Mutating a nanobody against a STAS domain

The nanobody covers a patch where a strand near the target's N-terminus lies beside a helix, a largely hydrophobic surface with some acidic side chains. The target is a STAS domain-containing protein from an Actinomycetes bacterium. All structures and binding effects here are model predictions, and experiments might show otherwise.

Target sequence: MDTPAVELVVVDGQPAVRGECDLSSAADIEAFLSAFTGRTVEVDLSGVTFIDSSGLKAFLHARRRDPELRIVEPSAAVERLLRMTGTYDYLVHGTIDEDI

Starting nanobody: QVQLQESGGGSVQAGGSLKLSCAASGRTFRLLSVGWFRQAPGQDREFVATISKDGSTNYADSVKGRFTISRDNAKNTGYLQMNSLKPEDTAVYYCAASWEYLTTRPSDYHYWGQGTQVTVSS

Computed backbone of the complex, before any changes:
């Protein structure tokens, strides 16, 4: 029973989030992403197993603070939520046509 | 924001020991790697040791076998036990923290303390 709810790591200079992005992890995710502001940031979300609106808010807040932030390699759970909420192009491609 | 404060520096005779502490503020200490660097006058910062959130460690060759890095997440504190000190260990010692795993490069460290002086006399 040693499965962490969220894992926040850097691999070869690239930040990655793994596990569950929800209300319990959102503040830690925001703190993590804030360490990378002021530069192009590609955040690997291939390891995200669950994400809800609270988790998504962490990424939207980070994107607002850093217009260069992008999600790369979104997992199926991430992609589904981003498409359902209309934020996919905004967070993955950097398209400025969504204001949340 | 993580803030780091070193303590435990001072003067010691060669062959002696010191234990440095790095007290962290903020909620994310347990998620970070902790590193120690040192800088003598006129030199660049030199990597000393790092410990990851899972307890894995890496040491500079010049300190292996003499220095031990550790951490206590309950106290939000990292430590550097320095044994068999030599005059060449004289420097300002800096605590640093990073989201990057076990890195030895100062540019990969996201948070820094102000430094504590260690002086080892012959």
């Amino acid at each position: 029973m040693d499965t962490p709810a969220v894992e926040l790591v850097v691999v070869d200079g690239q930040p990655a989030v793994r596990g569950e992005c929800d209300l319990s992890s959102a503040a830690d995710i925001e703190a993590f992403l804030s360490a990378f502001t002021g530069r192009t940031v590609e955040v690997d979300l291939s390891g995200v197993t669950f994400i809800d609106s609270s988790g998504l808010k962490a990424f939207l807040h980070a994107r607002r603070r850093d217009p260069e932030l992008r999600i790369v390699e979104p997992s199926a759970a991430v992609e589904r939520l981003l498409r359902m909420t209309g934020t996919y192009d905004y967070l993955v491609h950097g398209t400025i046509d969504e204001d949340i | 924001q993580v803030q780091l404060q070193e303590s435990g520096g001072g003067s010691v005779q060669a062959g002696g020991s010191l234990k440095l502490s790095c007290a962290a503020s903020g909620r994310t200490f347990r998620l970070l790697s902790v590193g120690w660097f040192r800088q003598a006058p006129g030199q660049d910062r030199e990597f000393v040791a790092t410990i990851s959130k899972d307890g894995s460690t890496n040491y500079a060759d010049s300190v292996k076998g003499r220095f031990t890095i550790s951490r206590d997440n309950a106290k939000n504190t990292g430590y550097l036990q320095m044994n068999s000190l030599k005059p060449e260990d004289t420097a300002v010692y800096y605590c640093a923290a990073s989201w990057e795993y076990l890195t030895t490069r100062p540019s990969d460290y996201h948070y820094w303390g102000q430094g504590t002086q260690v002086t080892v006399s012959s």

Numbering is sequential along each chain, not by an antibody scheme. Mutations are always in the binder, and each variant is made from the best design so far and compared with it.

What happens with L31→M in CDR1 and K53→E in CDR2, where L31 grazes target L8 and D28 and K53 has no steady contact? The variant ranks worse, and no reliable pose emerges. A glutamate near target E7 may be repelled, but the two mutations cannot be separated.

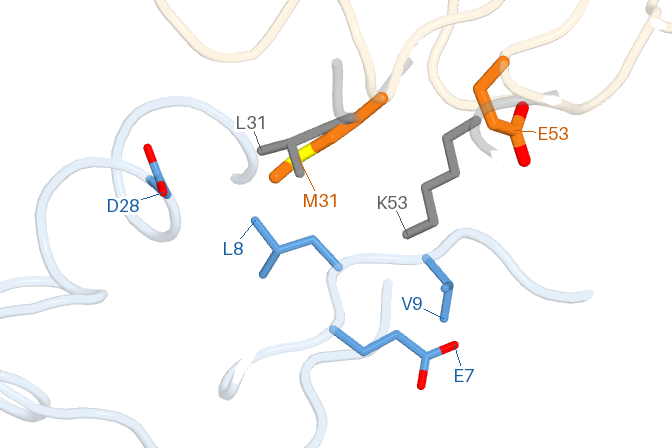
L31→M and K53→E near target E7, L8, V9 and D28, with old side chains gray, new ones orange and target residues blue. In every panel, a dashed line is a polar contact in that particular model; some don't hold up in repeat predictions, and the text doesn't count them.

How does CDR3 take Y101→R, H110→N and Y111→W? Y101 has no lasting contact, H110 rests on target A35 and F36, and Y111 brushes target A31 and A35. Predicted binding is reduced, and the placement is uncertain. Losing the histidine ring against the helix is one possible cause.

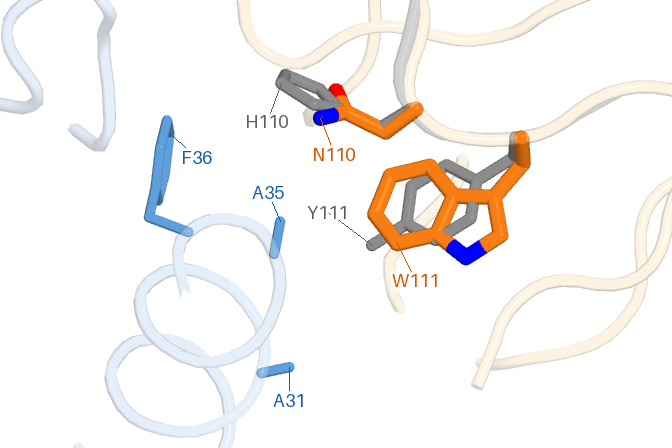
H110→N and Y111→W, overlaid on the earlier pose, with target A31, A35 and F36.

What does W99→Q do to a CDR3 residue lying against target L8 and F32? It is predicted to impair binding and leaves no dependable pose. A polar amide probably cannot replace a broad indole ring on these hydrophobic side chains.

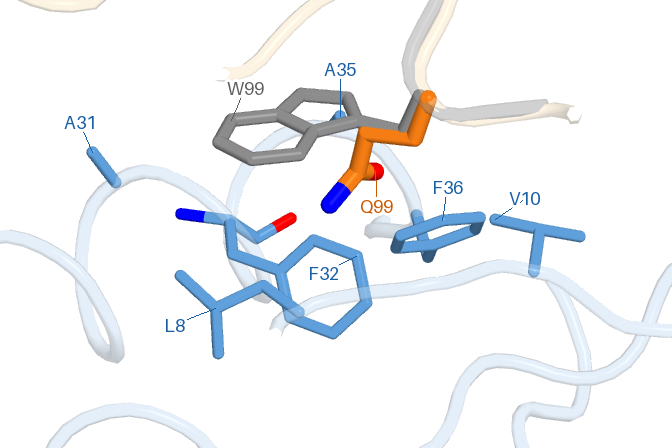
W99→Q, overlaid on the earlier pose, with target L8, V10, F32 and F36.

What about L31→K, E100→S and H110→Y together? L31 lightly meets target L8 and D28, E100 leans on target V10, and H110 on target A35 and F36. The variant is inferior by the score. With no trustworthy pose, the contacts cannot say which mutation is responsible.

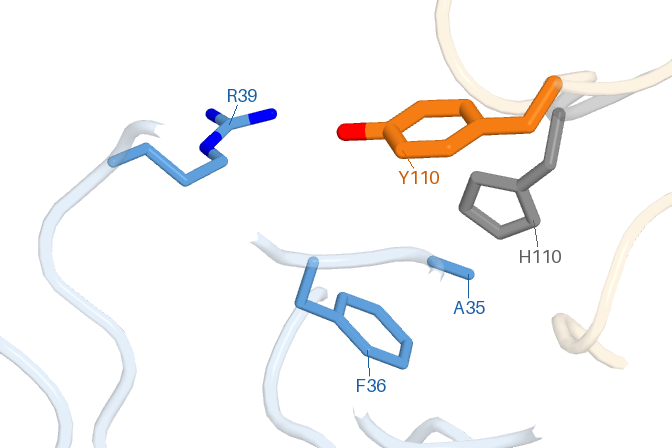
H110→Y, overlaid on the earlier pose, with target A35, F36 and R39.

In CDR1, R27 forms a salt bridge with target D28, so what follows from R27→S? Predicted binding is improved, and this becomes the best design so far. The serine makes no steady contact, so the contacts do not explain the gain. Binder R30 also pairs with that aspartate, which may make R27 dispensable.

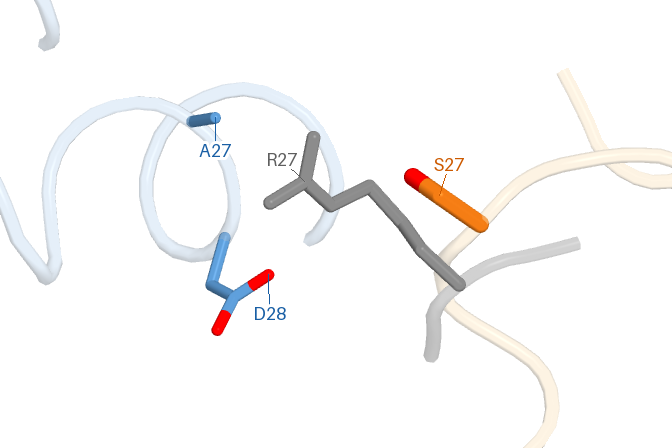
R27→S beside target A27 and D28.

Binder T28 just reaches target D28 and A31. How does T28→F fare? It ranks far worse, with no convincing pose. The ring may be too bulky so close to the helix.

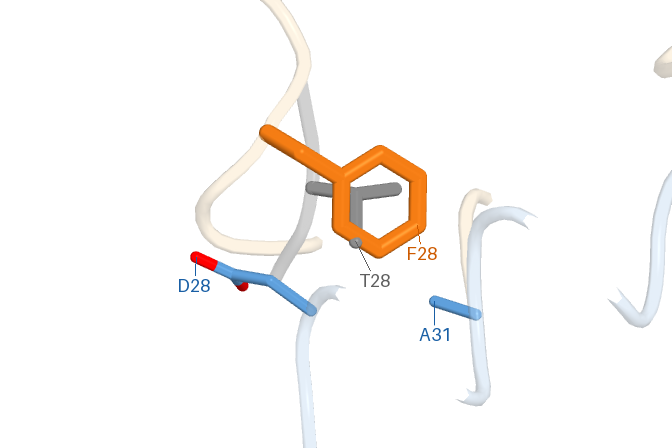
T28→F beside target D28 and A31.

What comes of L31→Y, E100→S and Y101→I, when L31 now rests on target D28, E100 lies against target V10, and Y101 has no stable contact? The variant is expected to be a stronger binder, and all three mutations are kept. Y31 spreads over target P4, V6, L8 and D28 and hydrogen-bonds to the aspartate. I101 settles on target V9, while S100 only skims target V10. Binder S27 gains a hydrogen bond to target D28, binder T28 leans on it, and binder R30 reaches target P4. This comparison alone cannot divide the credit.

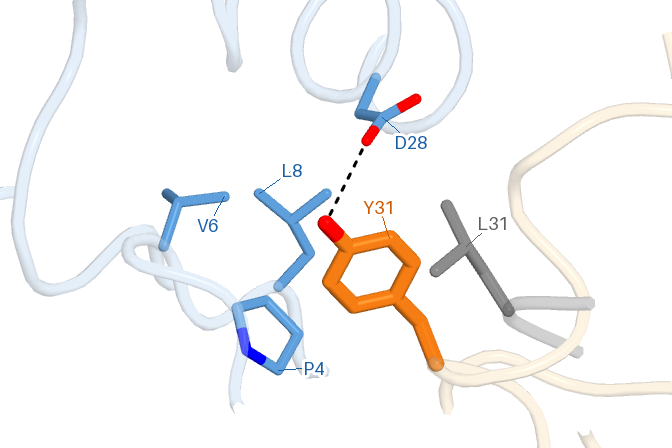
L31→Y among target P4, V6, L8 and D28.

What if Y31→L restores the leucine, replacing the ring that covers target P4, V6, L8 and D28? Predicted binding is sharply reduced. Leucine reaches only the aspartate. Also lost are the binder's S27 hydrogen bond, its R30 contact with target P4, and a salt bridge from K53 to target E7. This isolates the tyrosine's value and suggests that it seats the neighboring residues too.

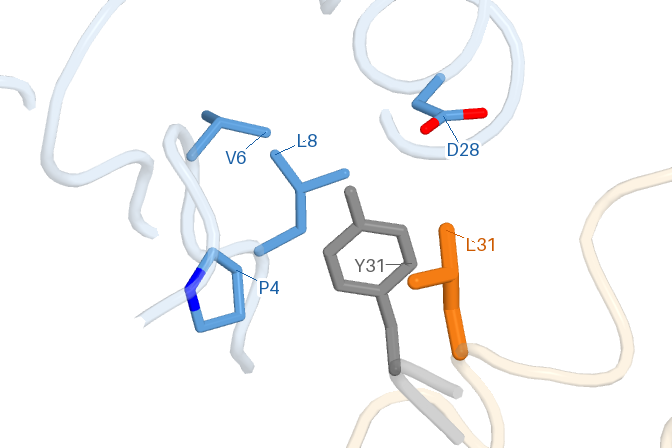
Y31→L among target P4, V6, L8 and D28.

And Y31→F, which removes just the hydroxyl that bonds to target D28? It ranks worse, though less so than leucine. The ring covers the same residues without the hydrogen bond, and binder T28, R30 and W99 lose contact with target D28, P4 and F36, respectively. Both ring and hydroxyl appear to contribute.

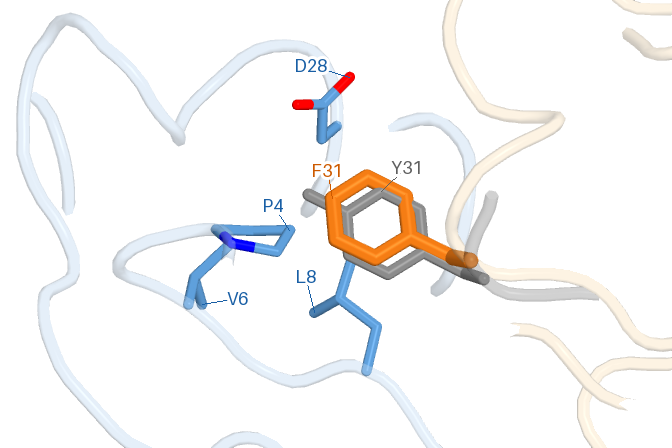
Y31→F among target P4, V6, L8 and D28.

How do T28→S, R30→W and Y31→L act together? All three old residues touch target D28, R30 through a salt bridge; R30 also meets target P4, and Y31 covers target P4, V6 and L8. The variant is expected to be a much weaker binder and has no reliable pose. Y31→L is very costly alone, so little can be inferred about the others.

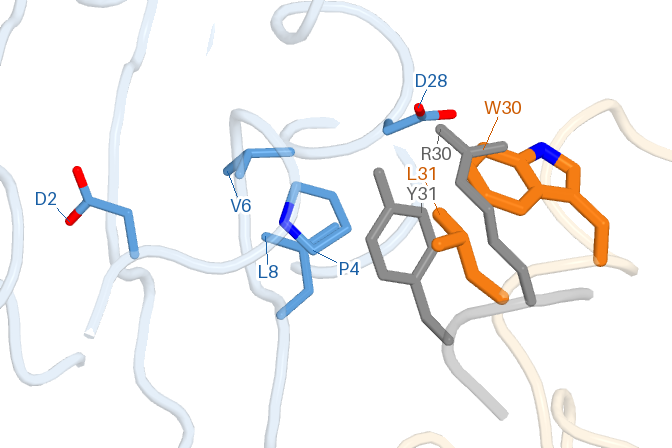
Y31→L and R30→W with target D2, P4, V6, L8 and D28.

What does R30→H do alone, given the arginine's contact with target P4 and salt bridge to target D28? Predicted binding is essentially unchanged, and R30 stays. Histidine merely grazes the proline. Binder S27 loses its hydrogen bond and T28 its contact with the aspartate, while S100 settles against target V10. This salt bridge, too, seems dispensable.

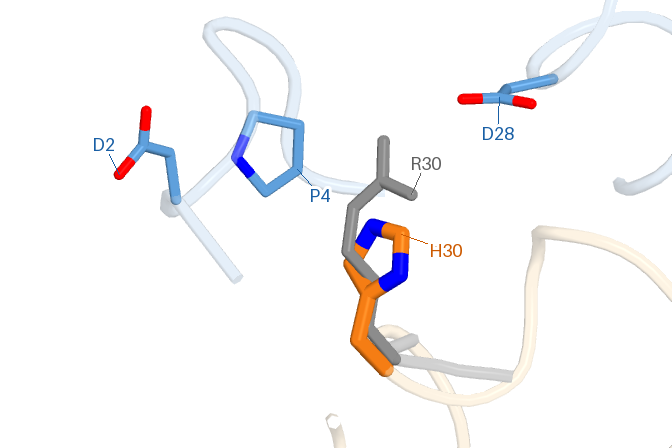
R30→H near target D2, P4 and D28.

W99 now lies across target L8, V10, F32 and F36, with a backbone-to-backbone hydrogen bond to V10. What is the effect of W99→I? The variant is far inferior by the score and cannot be placed with confidence. Since glutamine also falls short, the position probably needs a large, flat ring, and hydrophobicity alone is insufficient.

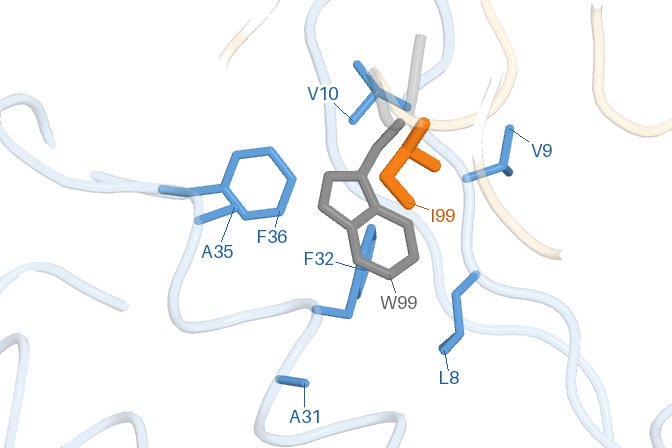
W99→I, overlaid on the earlier pose, with target L8, V10, F32 and F36.

What does P106→E change at a CDR3 position with no steady target contact? It ranks about the same and is not kept. The glutamate finds no partner either, consistent with a position outside the interface.

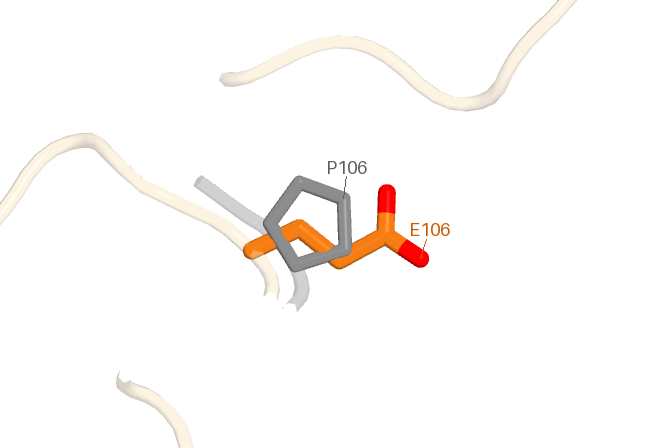
P106→E, with no target residue close enough to be drawn.

How does K53→R affect a residue that forms a salt bridge with target E7? It is predicted to improve binding and is carried forward. In place of the bridge, arginine hydrogen-bonds to the backbone of target L8 and lies against target V9. Its longer reach and flat guanidinium group probably suit the exposed strand edge.

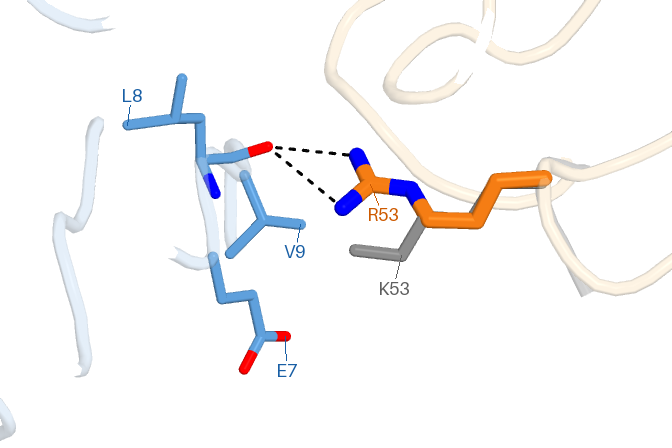
R53 replacing K53 (K53→R) beside target E7, L8 and V9.

S100 only skims target V10, so what does S100→Y bring? Predicted binding falls steeply. The tyrosine contacts target V10 and F36, but binder W99 loses both its packing and its backbone hydrogen bond with target V10. Binder Y31 trades its bond to target D28 for one to the backbone of target V6. The added bulk seems to shift both aromatic anchors.

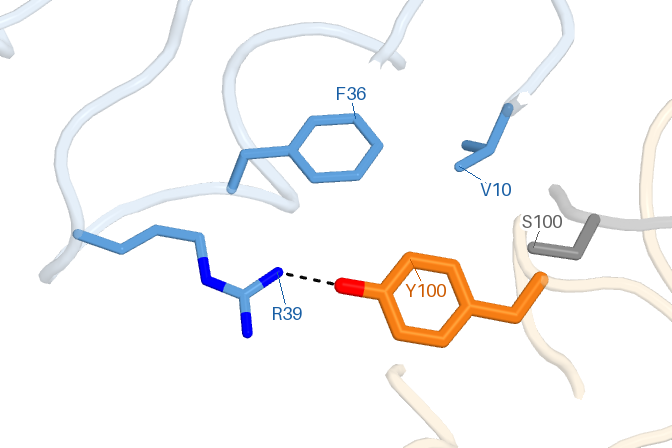
S100→Y near target V10, F36 and R39.

What about T28→V with L102→G, where T28 now only brushes target D28 and A31, and L102 in CDR3 has no lasting contact? The variant is superior by the score, and both mutations are kept. Valine, shaped like threonine but nonpolar, fits against target D28, while glycine makes no steady contact. Closer packing or a freer CDR3 could explain the gain, but neither mutation is tested alone.

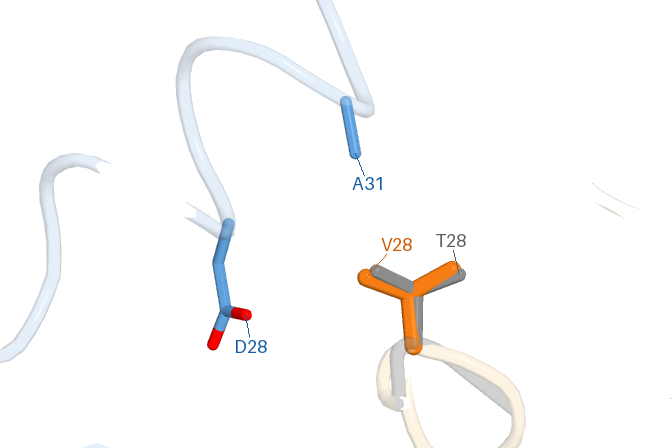
T28→V beside target D28 and A31.

What results from Y31→G and S100→F, with Y31 spanning target P4, V6, L8 and D28 and S100 grazing target V10? The variant ranks far worse and lacks a credible pose. Both mutations echo earlier losses, removing the ring at binder position 31 and adding one at 100, so either could suffice.

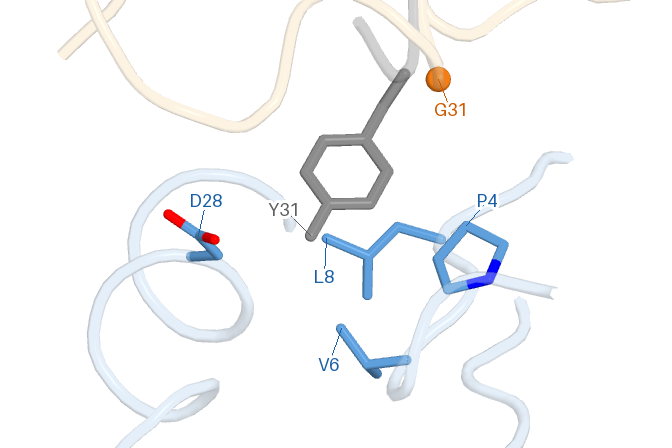
Y31→G among target P4, V6, L8 and D28.

How do S27→V, S100→T and Y111→R fare? The old residues make only light contacts: S27 with target D28, S100 with target V10, and Y111 with target A31 and A35. The variant is expected to be a much weaker binder, with no dependable pose. The contacts do not identify the cause, but lightly touching positions are evidently not all free to change.

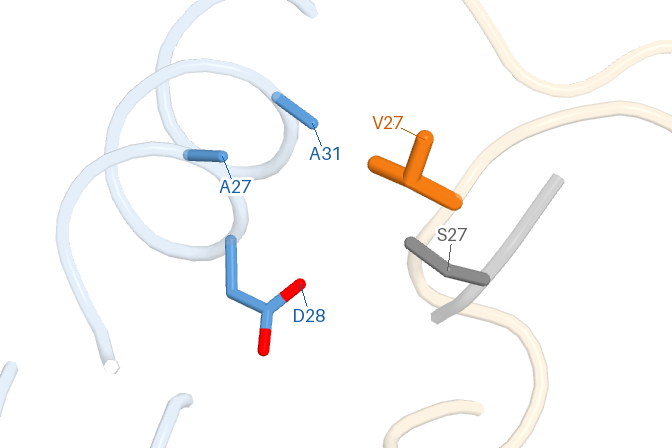
S27→V near target A27, D28 and A31.

The best design overall carries R27→S, T28→V, L31→Y, K53→R, E100→S, Y101→I and L102→G. It ranks far better than the start, and its interface is predicted with confidence.

Final nanobody: QVQLQESGGGSVQAGGSLKLSCAASGSVFRYLSVGWFRQAPGQDREFVATISRDGSTNYADSVKGRFTISRDNAKNTGYLQMNSLKPEDTAVYYCAASWSIGTTRPSDYHYWGQGTQVTVSS

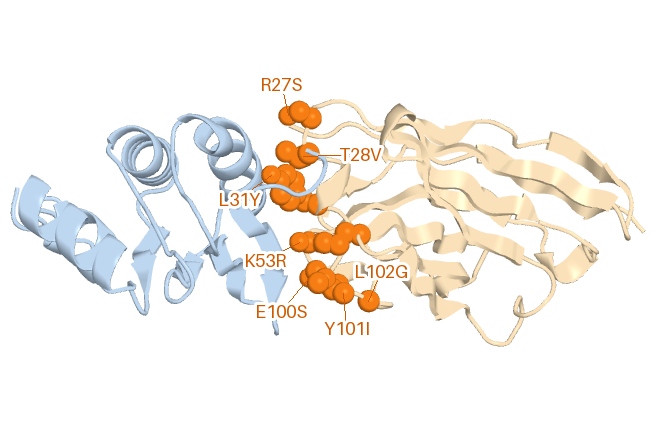
The final complex, with the target pale blue, the binder pale orange and side chains that differ from the start as orange spheres.

The predictions favor two aromatic anchors on the binder. Tryptophan at 99 covers target L8, V10, F32 and F36 and pairs its backbone with the strand. Tyrosine at 31 covers target P4, V6 and L8 and offers its hydroxyl to target D28. Arginine at binder position 53 supports them by bonding to the strand's backbone. Binder I101 on target V9, V28 on target D28 and H110 on target F36 complete the packing, though their separate contributions are untested.

Serine suits binder positions 27 and 100, while 30 and 106 tolerate the substitutions tried. The predictions argue against shrinking either anchor, dropping the Y31 hydroxyl, or placing an aromatic ring at binder position 28 or 100. Overall, they favor close packing and well-placed hydrogen bonds over salt bridges on this surface.